Redesigning a minibinder against a CoA-binding domain-containing protein

The target is a CoA-binding domain-containing protein from Cyanobacteriota.

Target sequence: MSTSYRDPAVIERVLAKTKYIAVVGHSPKPQRPSYQVARYMRQQGYIVYPVHPAAKEIDGQRCYARLADVPGPIDMVNVFRRSEFLPDLMNELLTIGTMSEVKCLWTQLGIYDAAVAHQAVDHGWQVVMDACLKIELQKNQR

Starting binder sequence: MSPAEMRAEIRFNEYEIELIEQSIAYYQGAIASMSPSDPLLLRPPSPAEKIRGFRGNIAEARERIAELRRALAQ

A model of the two together, with the target as the first chain:
Amino acid sequence: MSTSYRDPAVIERVLAKTKYIAVVGHSPKPQRPSYQVARYMRQQGYIVYPVHPAAKEIDGQRCYARLADVPGPIDMVNVFRRSEFLPDLMNELLTIGTMSEVKCLWTQLGIYDAAVAHQAVDHGWQVVMDACLKIELQKNQR
Amino acid sequence: MSPAEMRAEIRFNEYEIELIEQSIAYYQGAIASMSPSDPLLLRPPSPAEKIRGFRGNIAEARERIAELRRALAQ
């Protein structure tokens, strides 16, 4: 597959339209990229819902065990789970009723699945893969 | 600590190990694909230093899981 899912126009649009982000694989440990990226996005005015099946709170904020537990609306699902979990995640996302019209699936660096990306686009999702939210937001502010 | 609490902590550490492995892959991917001048690569601690720390964190989590499993076996 030669499609990168890093179209600058899509990236600019989803970053501008997003307010609510569910971060799947949000670690409570400050040294992890998921924690650091989520903290940066909060500092930039985004609302972040951490999703981690075994953590109850992260920095005093409620952590949600499952995406289905996250209150809506959700504009973007930002994924820090390995690529082999993306098919099951996408099937779950197709069943929840909390996604807004932004409907963005954004996977972090090192996480990519072309079949999942194609499936998401076919169901009306905006897709970014193998890209860092923090880096892309910084690029768009310059 | 109750057996239920021990099992919950084991599940937490197992999930965290997966996330740490993804953190390592994140920085390995950055080293392999980004410009050497990219701020992600230039700011200390370096990606290599972060990866070393993450490997230590995996070892700690595995040790904690082993400790809890031994306690449950009593």
């Amino acid at each position: 597959m030669s499609t990168s899912y890093r179209d600058p126009a899509v990236i600019e649009r989803v970053l501008a339209k997003t307010k609510y982000i569910a971060v799947v694989g949000h670690s409570p440990k400050p040294q992890r990229p998921s924690y650091q990226v989520a903290r940066y996005m909060r500092q930039q005015g985004y609302i972040v819902y951490p999703v981690h099946p075994a953590a109850k709170e992260i920095d005093g904020q409620r952590c949600y065990a499952r995406l289905a537990d996250v209150p809506g609306p959700i504009d973007m699902v930002n994924v820090f789970r390995r690529s082999e979990f993306l098919p099951d995640l996408m099937n779950e996302l197709l069943t929840i009723g909390t996604m807004s019209e932004v409907k963005c699936l954004w996977t972090q660096l090192g996480i990519y699945d072309a079949a999942v990306a194609h499936q998401a686009v076919d169901h009306g999702w905006q897709v970014v893969m193998d890209a860092c939210l923090k880096i892309e937001l910084q690029k768009n502010q310059r | 600590m109750s057996p239920a609490e021990m099992r919950a902590e084991i599940r937490f550490n197992e999930y965290e190990i997966e996330l740490i492995e993804q953190s390592i892959a994140y920085y390995q991917g950055a080293i392999a694909s980004m410009s050497p001048s990219d701020p992600l690569l230039l700011r200390p601690p370096s990606p290599a230093e972060k990866i070393r720390g993450f490997r230590g964190n995996i070892a700690e989590a595995r040790e904690r899981i082993a400790e809890l499993r031994r306690a449950l076996a009593q």

All structures and binding effects described here are computed predictions, and none has been measured.

Q: The first step makes Y26R/Y27L in the binder's first helix. What happens?

A: The pair is predicted to impair binding, so the starting design remains the template, the best design so far and the basis for the next step. Both tyrosines rest against target Pro33, and Tyr26 also reaches Leu109 and Cys132. The variant cannot be placed reliably. Losing aromatic cover over these nonpolar residues may be the reason.

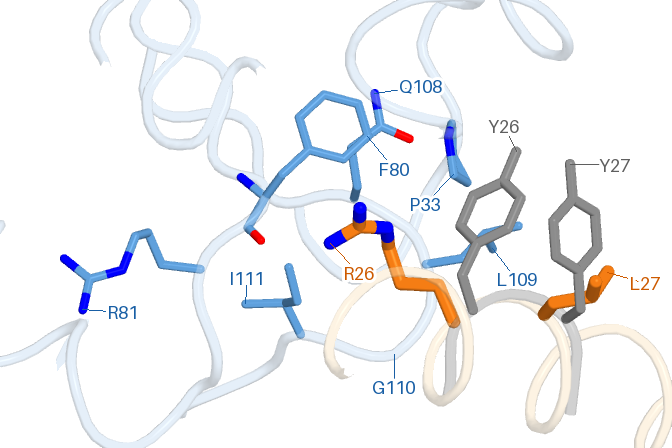
Y26R/Y27L near target Pro33 and Leu109, with old side chains gray, new ones orange and target residues blue. Throughout, dashed lines are the polar contacts of just the one model drawn; the text counts only contacts that most of the models share.

Q: How does Y15K/E21P fare?

A: It is predicted to impair binding severely and is dropped. Binder Tyr15 lies against target His52, Pro53 and Arg81, while Glu21 forms a salt bridge with Arg82. The variant's position is uncertain. Lysine may be repelled by the arginines, and proline both removes an acid and tends to disrupt a helix.

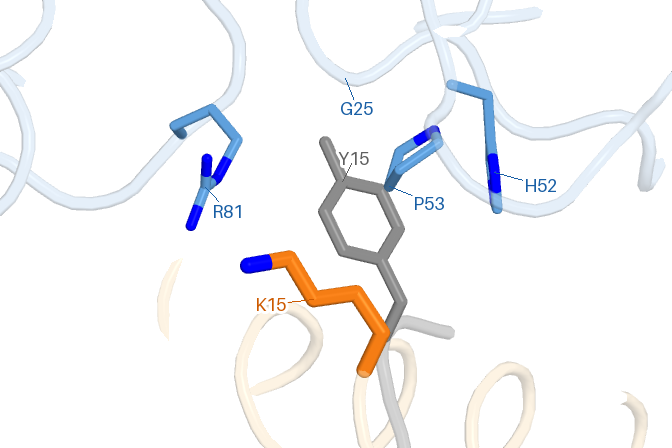
Y15K with target His52, Pro53 and Arg81.

Q: What does S23N do?

A: This change is predicted to improve binding greatly and enters the template. Like the serine, binder Asn23 touches target Pro33. Binder Leu19 trades target Ser27 for Arg81, and Tyr26 and Tyr27 leave Pro33. These rearrangements do not readily explain so large a gain.

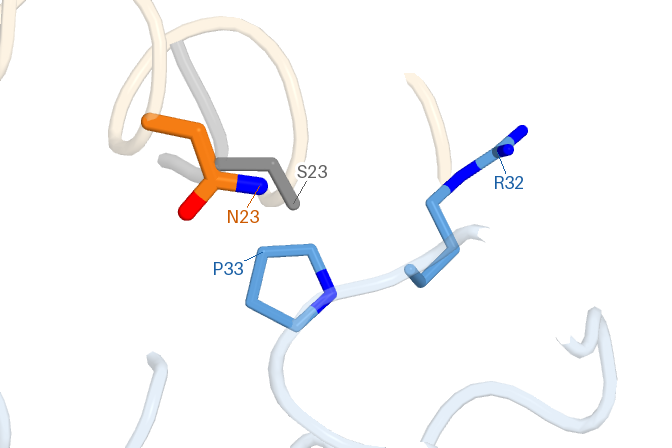
S23N beside target Arg32 and Pro33.

Q: What follows from A8Y/E21D?

A: The pair is predicted to impair binding heavily, and the template stands. Binder Ala8 only grazes target Ala54, and Glu21 pairs with Arg82. No dependable arrangement emerges for the variant. Tyrosine may be too bulky, or aspartate too short for that salt bridge.

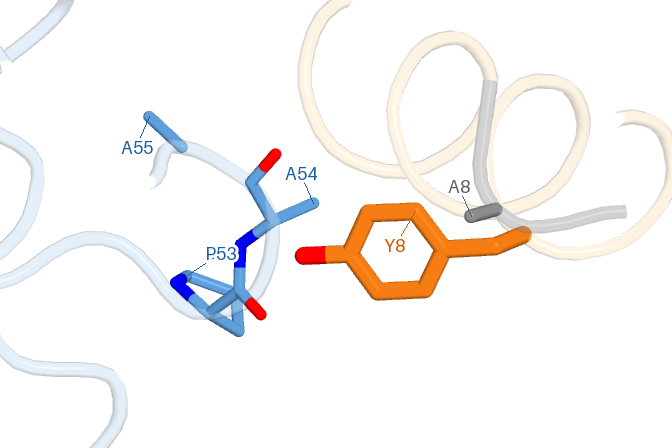
A8Y near target Pro53 and Ala54.

Q: And Q22N?

A: Shortening this side chain is predicted to impair binding sharply, so it is set aside. Binder Gln22 sits against target Arg82 and Ile111 and hydrogen-bonds to the Gly110 backbone. With asparagine, the binder finds no clear placement, perhaps because the amide falls short in this template.

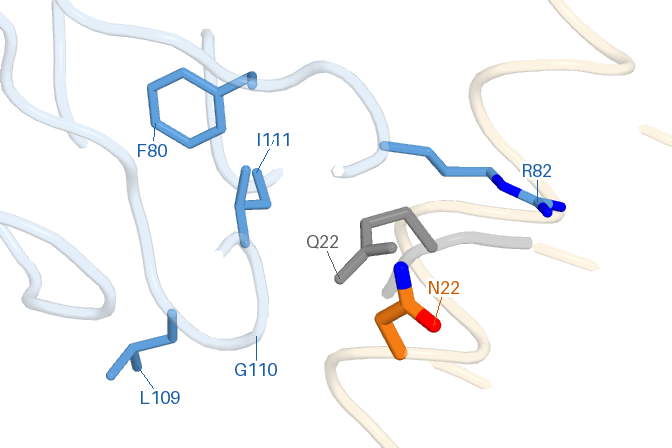
Q22N among target Arg82, Gly110 and Ile111.

Q: What is the effect of A8F/F54I?

A: It is predicted to impair binding substantially and is discarded. Binder Ala8 is at the fringe of target Ala54, while Phe54, on the second helix, leans on Pro33. The modelled complex is unreliable. A large ring at position 8 again accompanies a loss, although removing the Phe54 ring could equally be responsible.

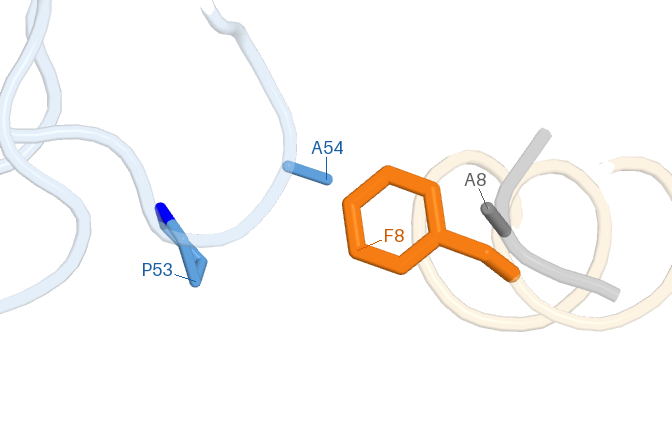
A8F next to target Pro53 and Ala54.

Q: What happens with E16Q?

A: This change is predicted to impair binding severely, so Glu16 stays. That binder residue hydrogen-bonds to target Ser27 and His52 and forms a salt bridge with Arg32. Glutamine leaves the docking uncertain. Since it is similar in size but neutral, the negative charge probably matters.

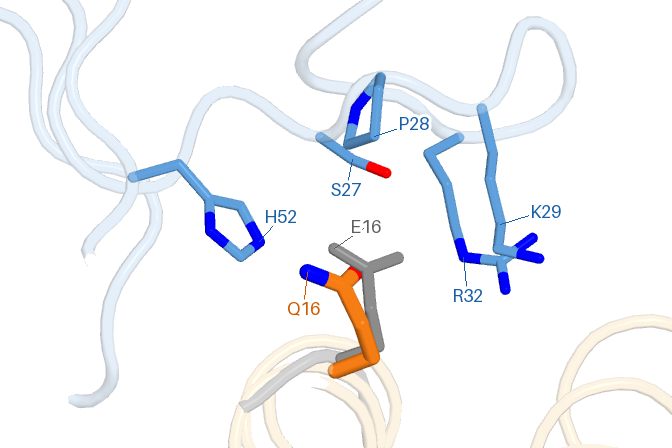
E16Q with target Ser27, Arg32 and His52.

Q: How does Y15E/Q22N compare with the template?

A: The pair is predicted to improve binding, and both changes are carried forward. Binder Tyr15 lay against target Gly25, His52, Pro53 and Arg81. Glu15 instead forms a salt bridge with Arg81 and a hydrogen bond to the Arg82 backbone. The binder shifts, and Asn22 bonds to the backbone of target Leu109, where Gln22 used Gly110.

Q22N alone was unfavorable in this same template, so Y15E makes the difference. The new position may bring the shorter amide within reach of a partner.

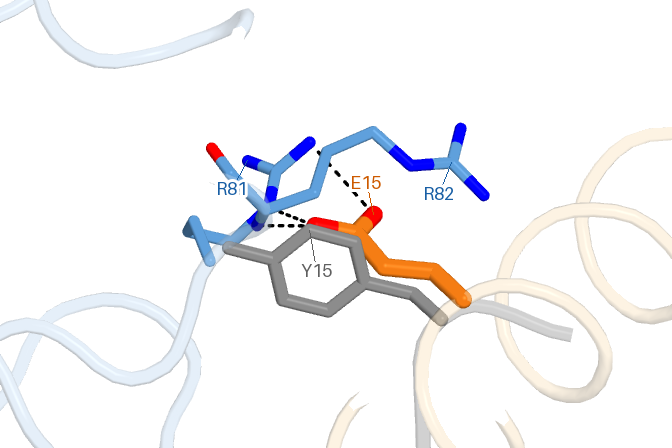
Y15E beside target Arg81 and Arg82.

Q: What comes of E15Y/E16Q?

A: Together they are predicted to impair binding greatly, and neither is kept. They remove the charges that pair binder Glu15 with target Arg81 and Glu16 with Arg32, and the variant has no trustworthy placement. This fits the earlier results for Gln16 and for Tyr15 combined with Asn22.

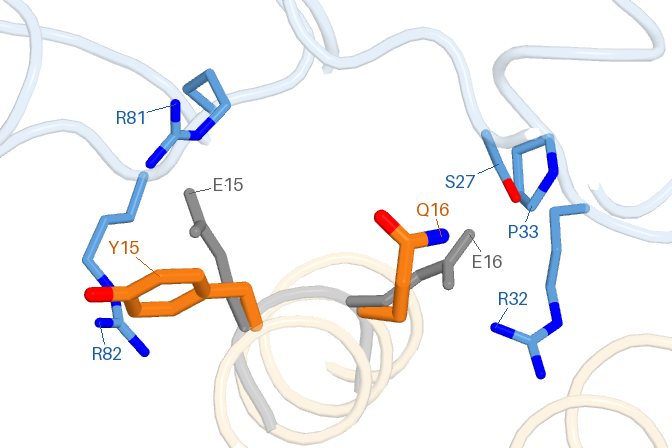
E15Y/E16Q with target Ser27, Arg32, Arg81 and Arg82.

Q: What about E18D/A61D?

A: This pair is predicted to improve binding and joins the template. Binder Glu18 had only brushed target Arg82, and Ala61 had hardly met Arg32. Now Asp18 forms a salt bridge with Arg82, and Asp61, on the second helix, pairs with Lys29 and Arg32. Target Lys29 also gains binder Asn13 and Glu16 as partners while losing Glu60. Better charge matching is a likely reason, though the two contributions cannot be separated.

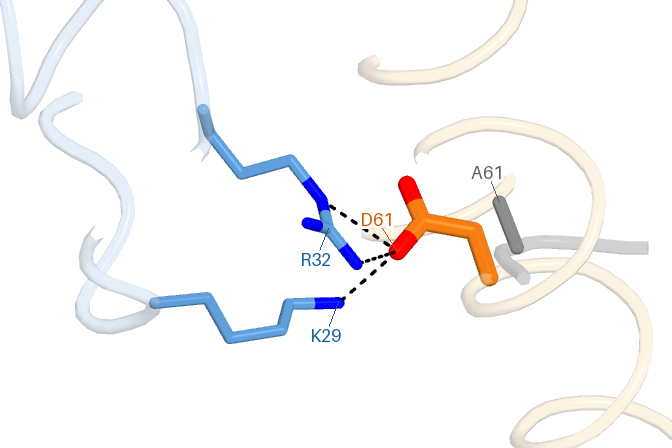
A61D facing target Lys29 and Arg32.

Q: How does I20Y turn out?

A: It is predicted to impair binding heavily, so Ile20 remains. The isoleucine touches target Pro33. Tyrosine keeps that contact and adds packing and a hydrogen bond with Arg32, but binder Phe12 loses Ser27, Asn13 loses Lys29, and Glu15 no longer packs against Arg81. The larger ring seems to make its new contacts at its neighbors' expense.

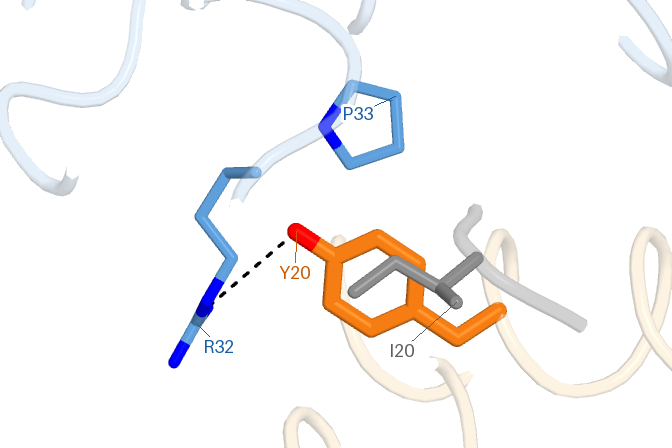
I20Y beside target Arg32 and Pro33.

Q: What does E15Y/Y27K bring?

A: The combination is predicted to impair binding sharply and is not adopted. Binder Glu15 engages target Arg81 and Arg82, whereas Tyr27 scarcely reaches Ile135. Where the variant sits is unclear. Losing the acid is the likelier cause, but an added positive charge could also hurt.

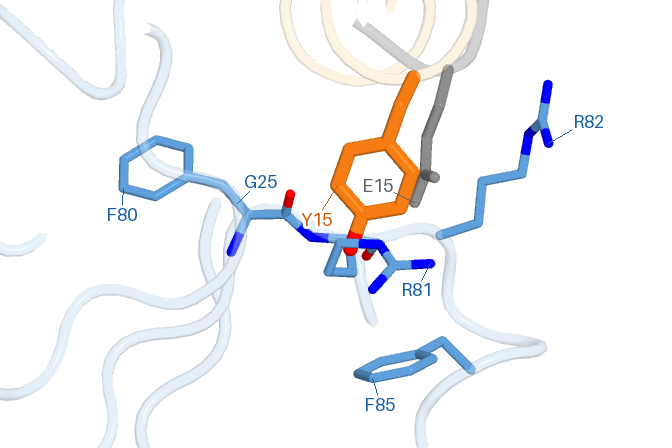
E15Y near target Phe80, Arg81 and Arg82.

Q: What does E15F do on its own?

A: Phenylalanine is predicted to impair binding severely, leaving the template unchanged. The ring lies against target Phe80, Arg81 and Arg82 but cannot make glutamate's salt bridge or backbone hydrogen bond. Binder Glu16 also loses its pairing with target Lys29. In this template, nonpolar contact appears to be a poor substitute for charge.

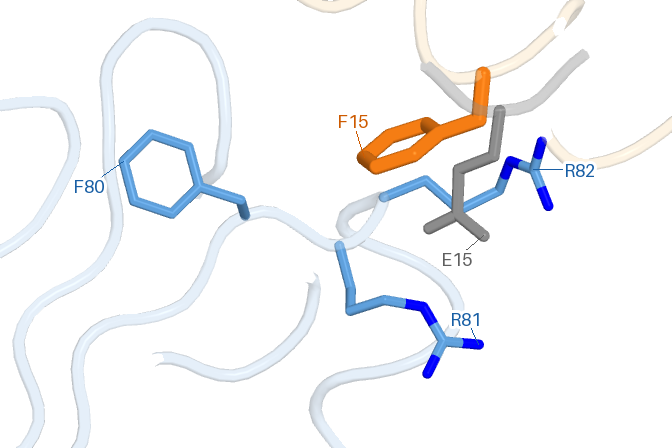
E15F with target Phe80, Arg81 and Arg82.

Q: And E15G?

A: Glycine is predicted to impair binding and is also dropped. It gives up Glu15's hold on the target arginines, retaining only a faint contact with Arg82, and binder Asn13 and Glu16 lose target Lys29. The penalty is smaller than with phenylalanine, suggesting that misplaced bulk adds to the cost of losing the acid.

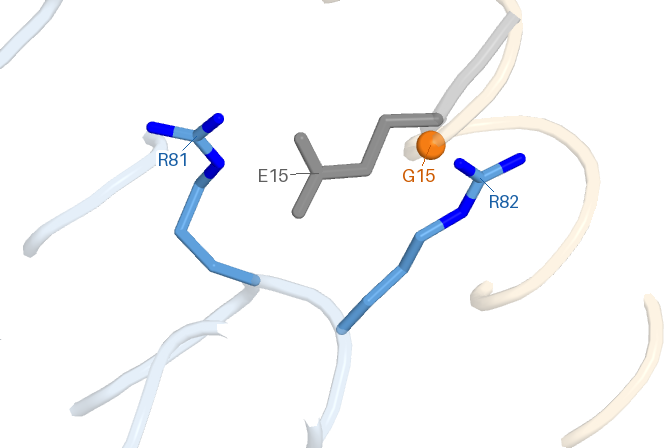
E15G near target Arg81 and Arg82.

Q: What is the result of E15K/F54H?

A: The pair is predicted to impair binding greatly, so the template holds. Lysine reverses the binder's charge beside target Arg81 and Arg82, while histidine puts a more polar ring where Phe54 met Pro33. The binder cannot be docked with confidence, and either change could contribute.

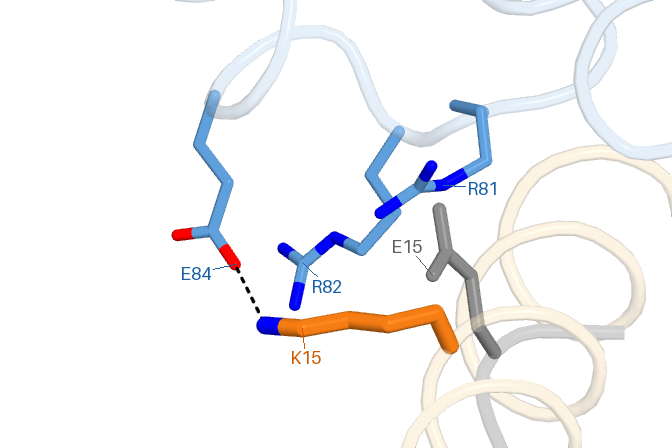
E15K with target Arg81, Arg82 and Glu84.

Q: How does D18F/N57I do?

A: It is predicted to impair binding and is not retained. Binder Phe18 touches target Arg82 without Asp18's salt bridge. Ile57 keeps Asn57's contact with target Arg32 and adds Gln31, but binder Glu16 loses its salt bridges to Lys29 and Arg32. Trading charge pairs for packing probably explains the loss.

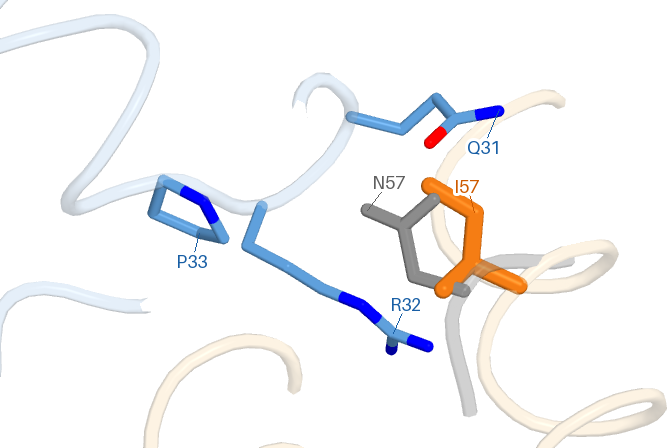
N57I near target Gln31, Arg32 and Pro33.

Q: What happens with Y26T?

A: Threonine is predicted to impair binding substantially, so Tyr26 stays. The tyrosine covers target Leu109 and Ile135, whereas threonine makes no lasting contact. The binder shifts, gaining contacts near its N-terminus with target His52, Pro53 and Lys56, while Phe12 loses Ser27 and Asn13 loses Lys29. The large ring appears to anchor its end of the interface.

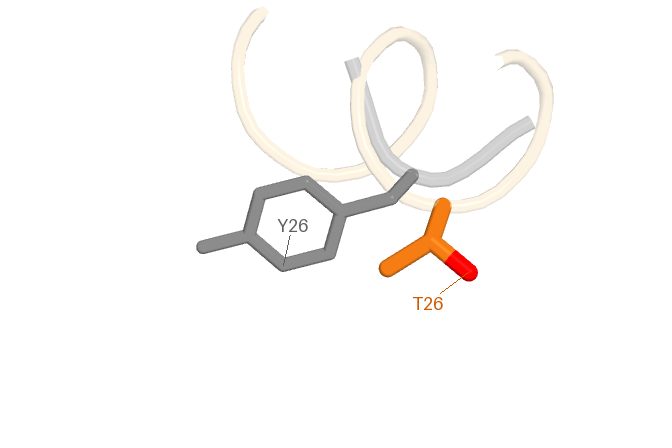
Y26T, with no target residue close enough to be drawn.

Q: What is the outcome of F12L/E15D?

A: These changes are predicted to impair binding and are left out. Binder Phe12 rests on target Ser27, Pro28 and His52, while leucine reaches only Pro53. Asp15 forms salt bridges with Arg81 and Arg82 but lacks Glu15's backbone hydrogen bond. Keeping the charge is not enough here, though the loss may stem from the missing ring, the shorter acid or both.

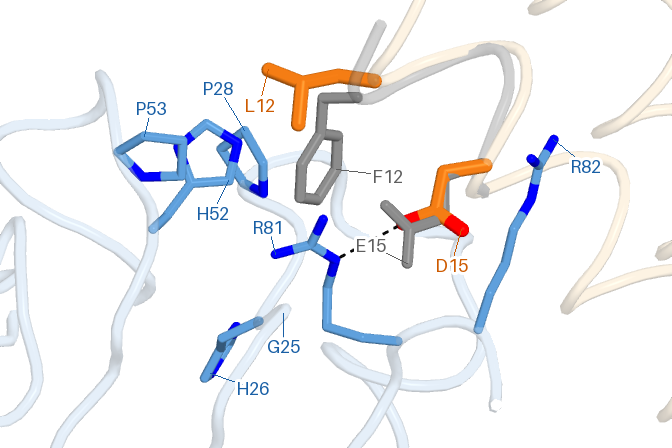
F12L/E15D with target Pro28, His52, Pro53, Arg81 and Arg82.

The best design overall is the template established by E18D/A61D. It carries Y15E/E18D/Q22N/S23N/A61D, has a confidently modelled interface and is predicted to bind far better than the starting design.

Final binder sequence: MSPAEMRAEIRFNEEEIDLIENNIAYYQGAIASMSPSDPLLLRPPSPAEKIRGFRGNIAEDRERIAELRRALAQ

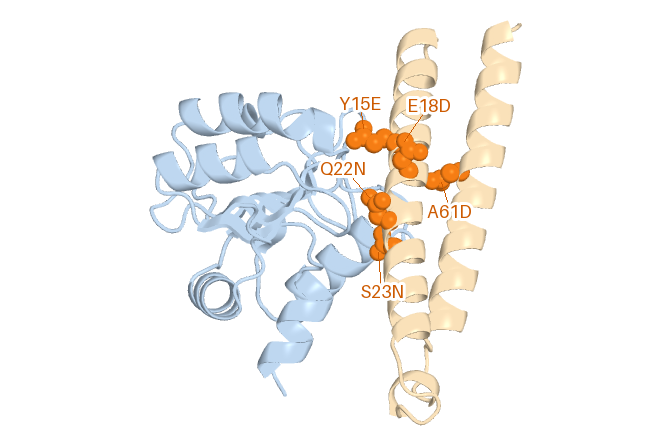
The final complex, with the target pale blue, the binder pale orange and side chains that differ from the start as orange spheres.

For this target, the predictions favor acidic side chains facing two positively charged patches. Binder Glu15 and Asp18 meet target Arg81 and Arg82, while Glu16, Glu60 and Asp61 meet the Lys29 and Arg32 patch. Single changes give the clearest support for the glutamates at 15 and 16.

Around these charges, the predictions favor a large aromatic at binder position 26 over target Leu109 and Ile135, and the compact Ile20 and Asn23 against Pro33. Binder Leu19 supplies nonpolar contact with target Phe80 and Ile111. The rings of binder Phe12, by target Pro28 and His52, and Phe54, by Pro33, seem worth keeping, although neither was changed alone. Binder Asn22 suits the target's Leu109 backbone when Glu15 accompanies it.

The predictions argue against neutralizing binder positions 15 or 16 in the final design, enlarging Ile20 to tyrosine or shrinking Tyr26. With less certainty, since the evidence comes from paired changes, they also disfavor lysine at 15, large rings at 8 or 18, and proline or aspartate at 21.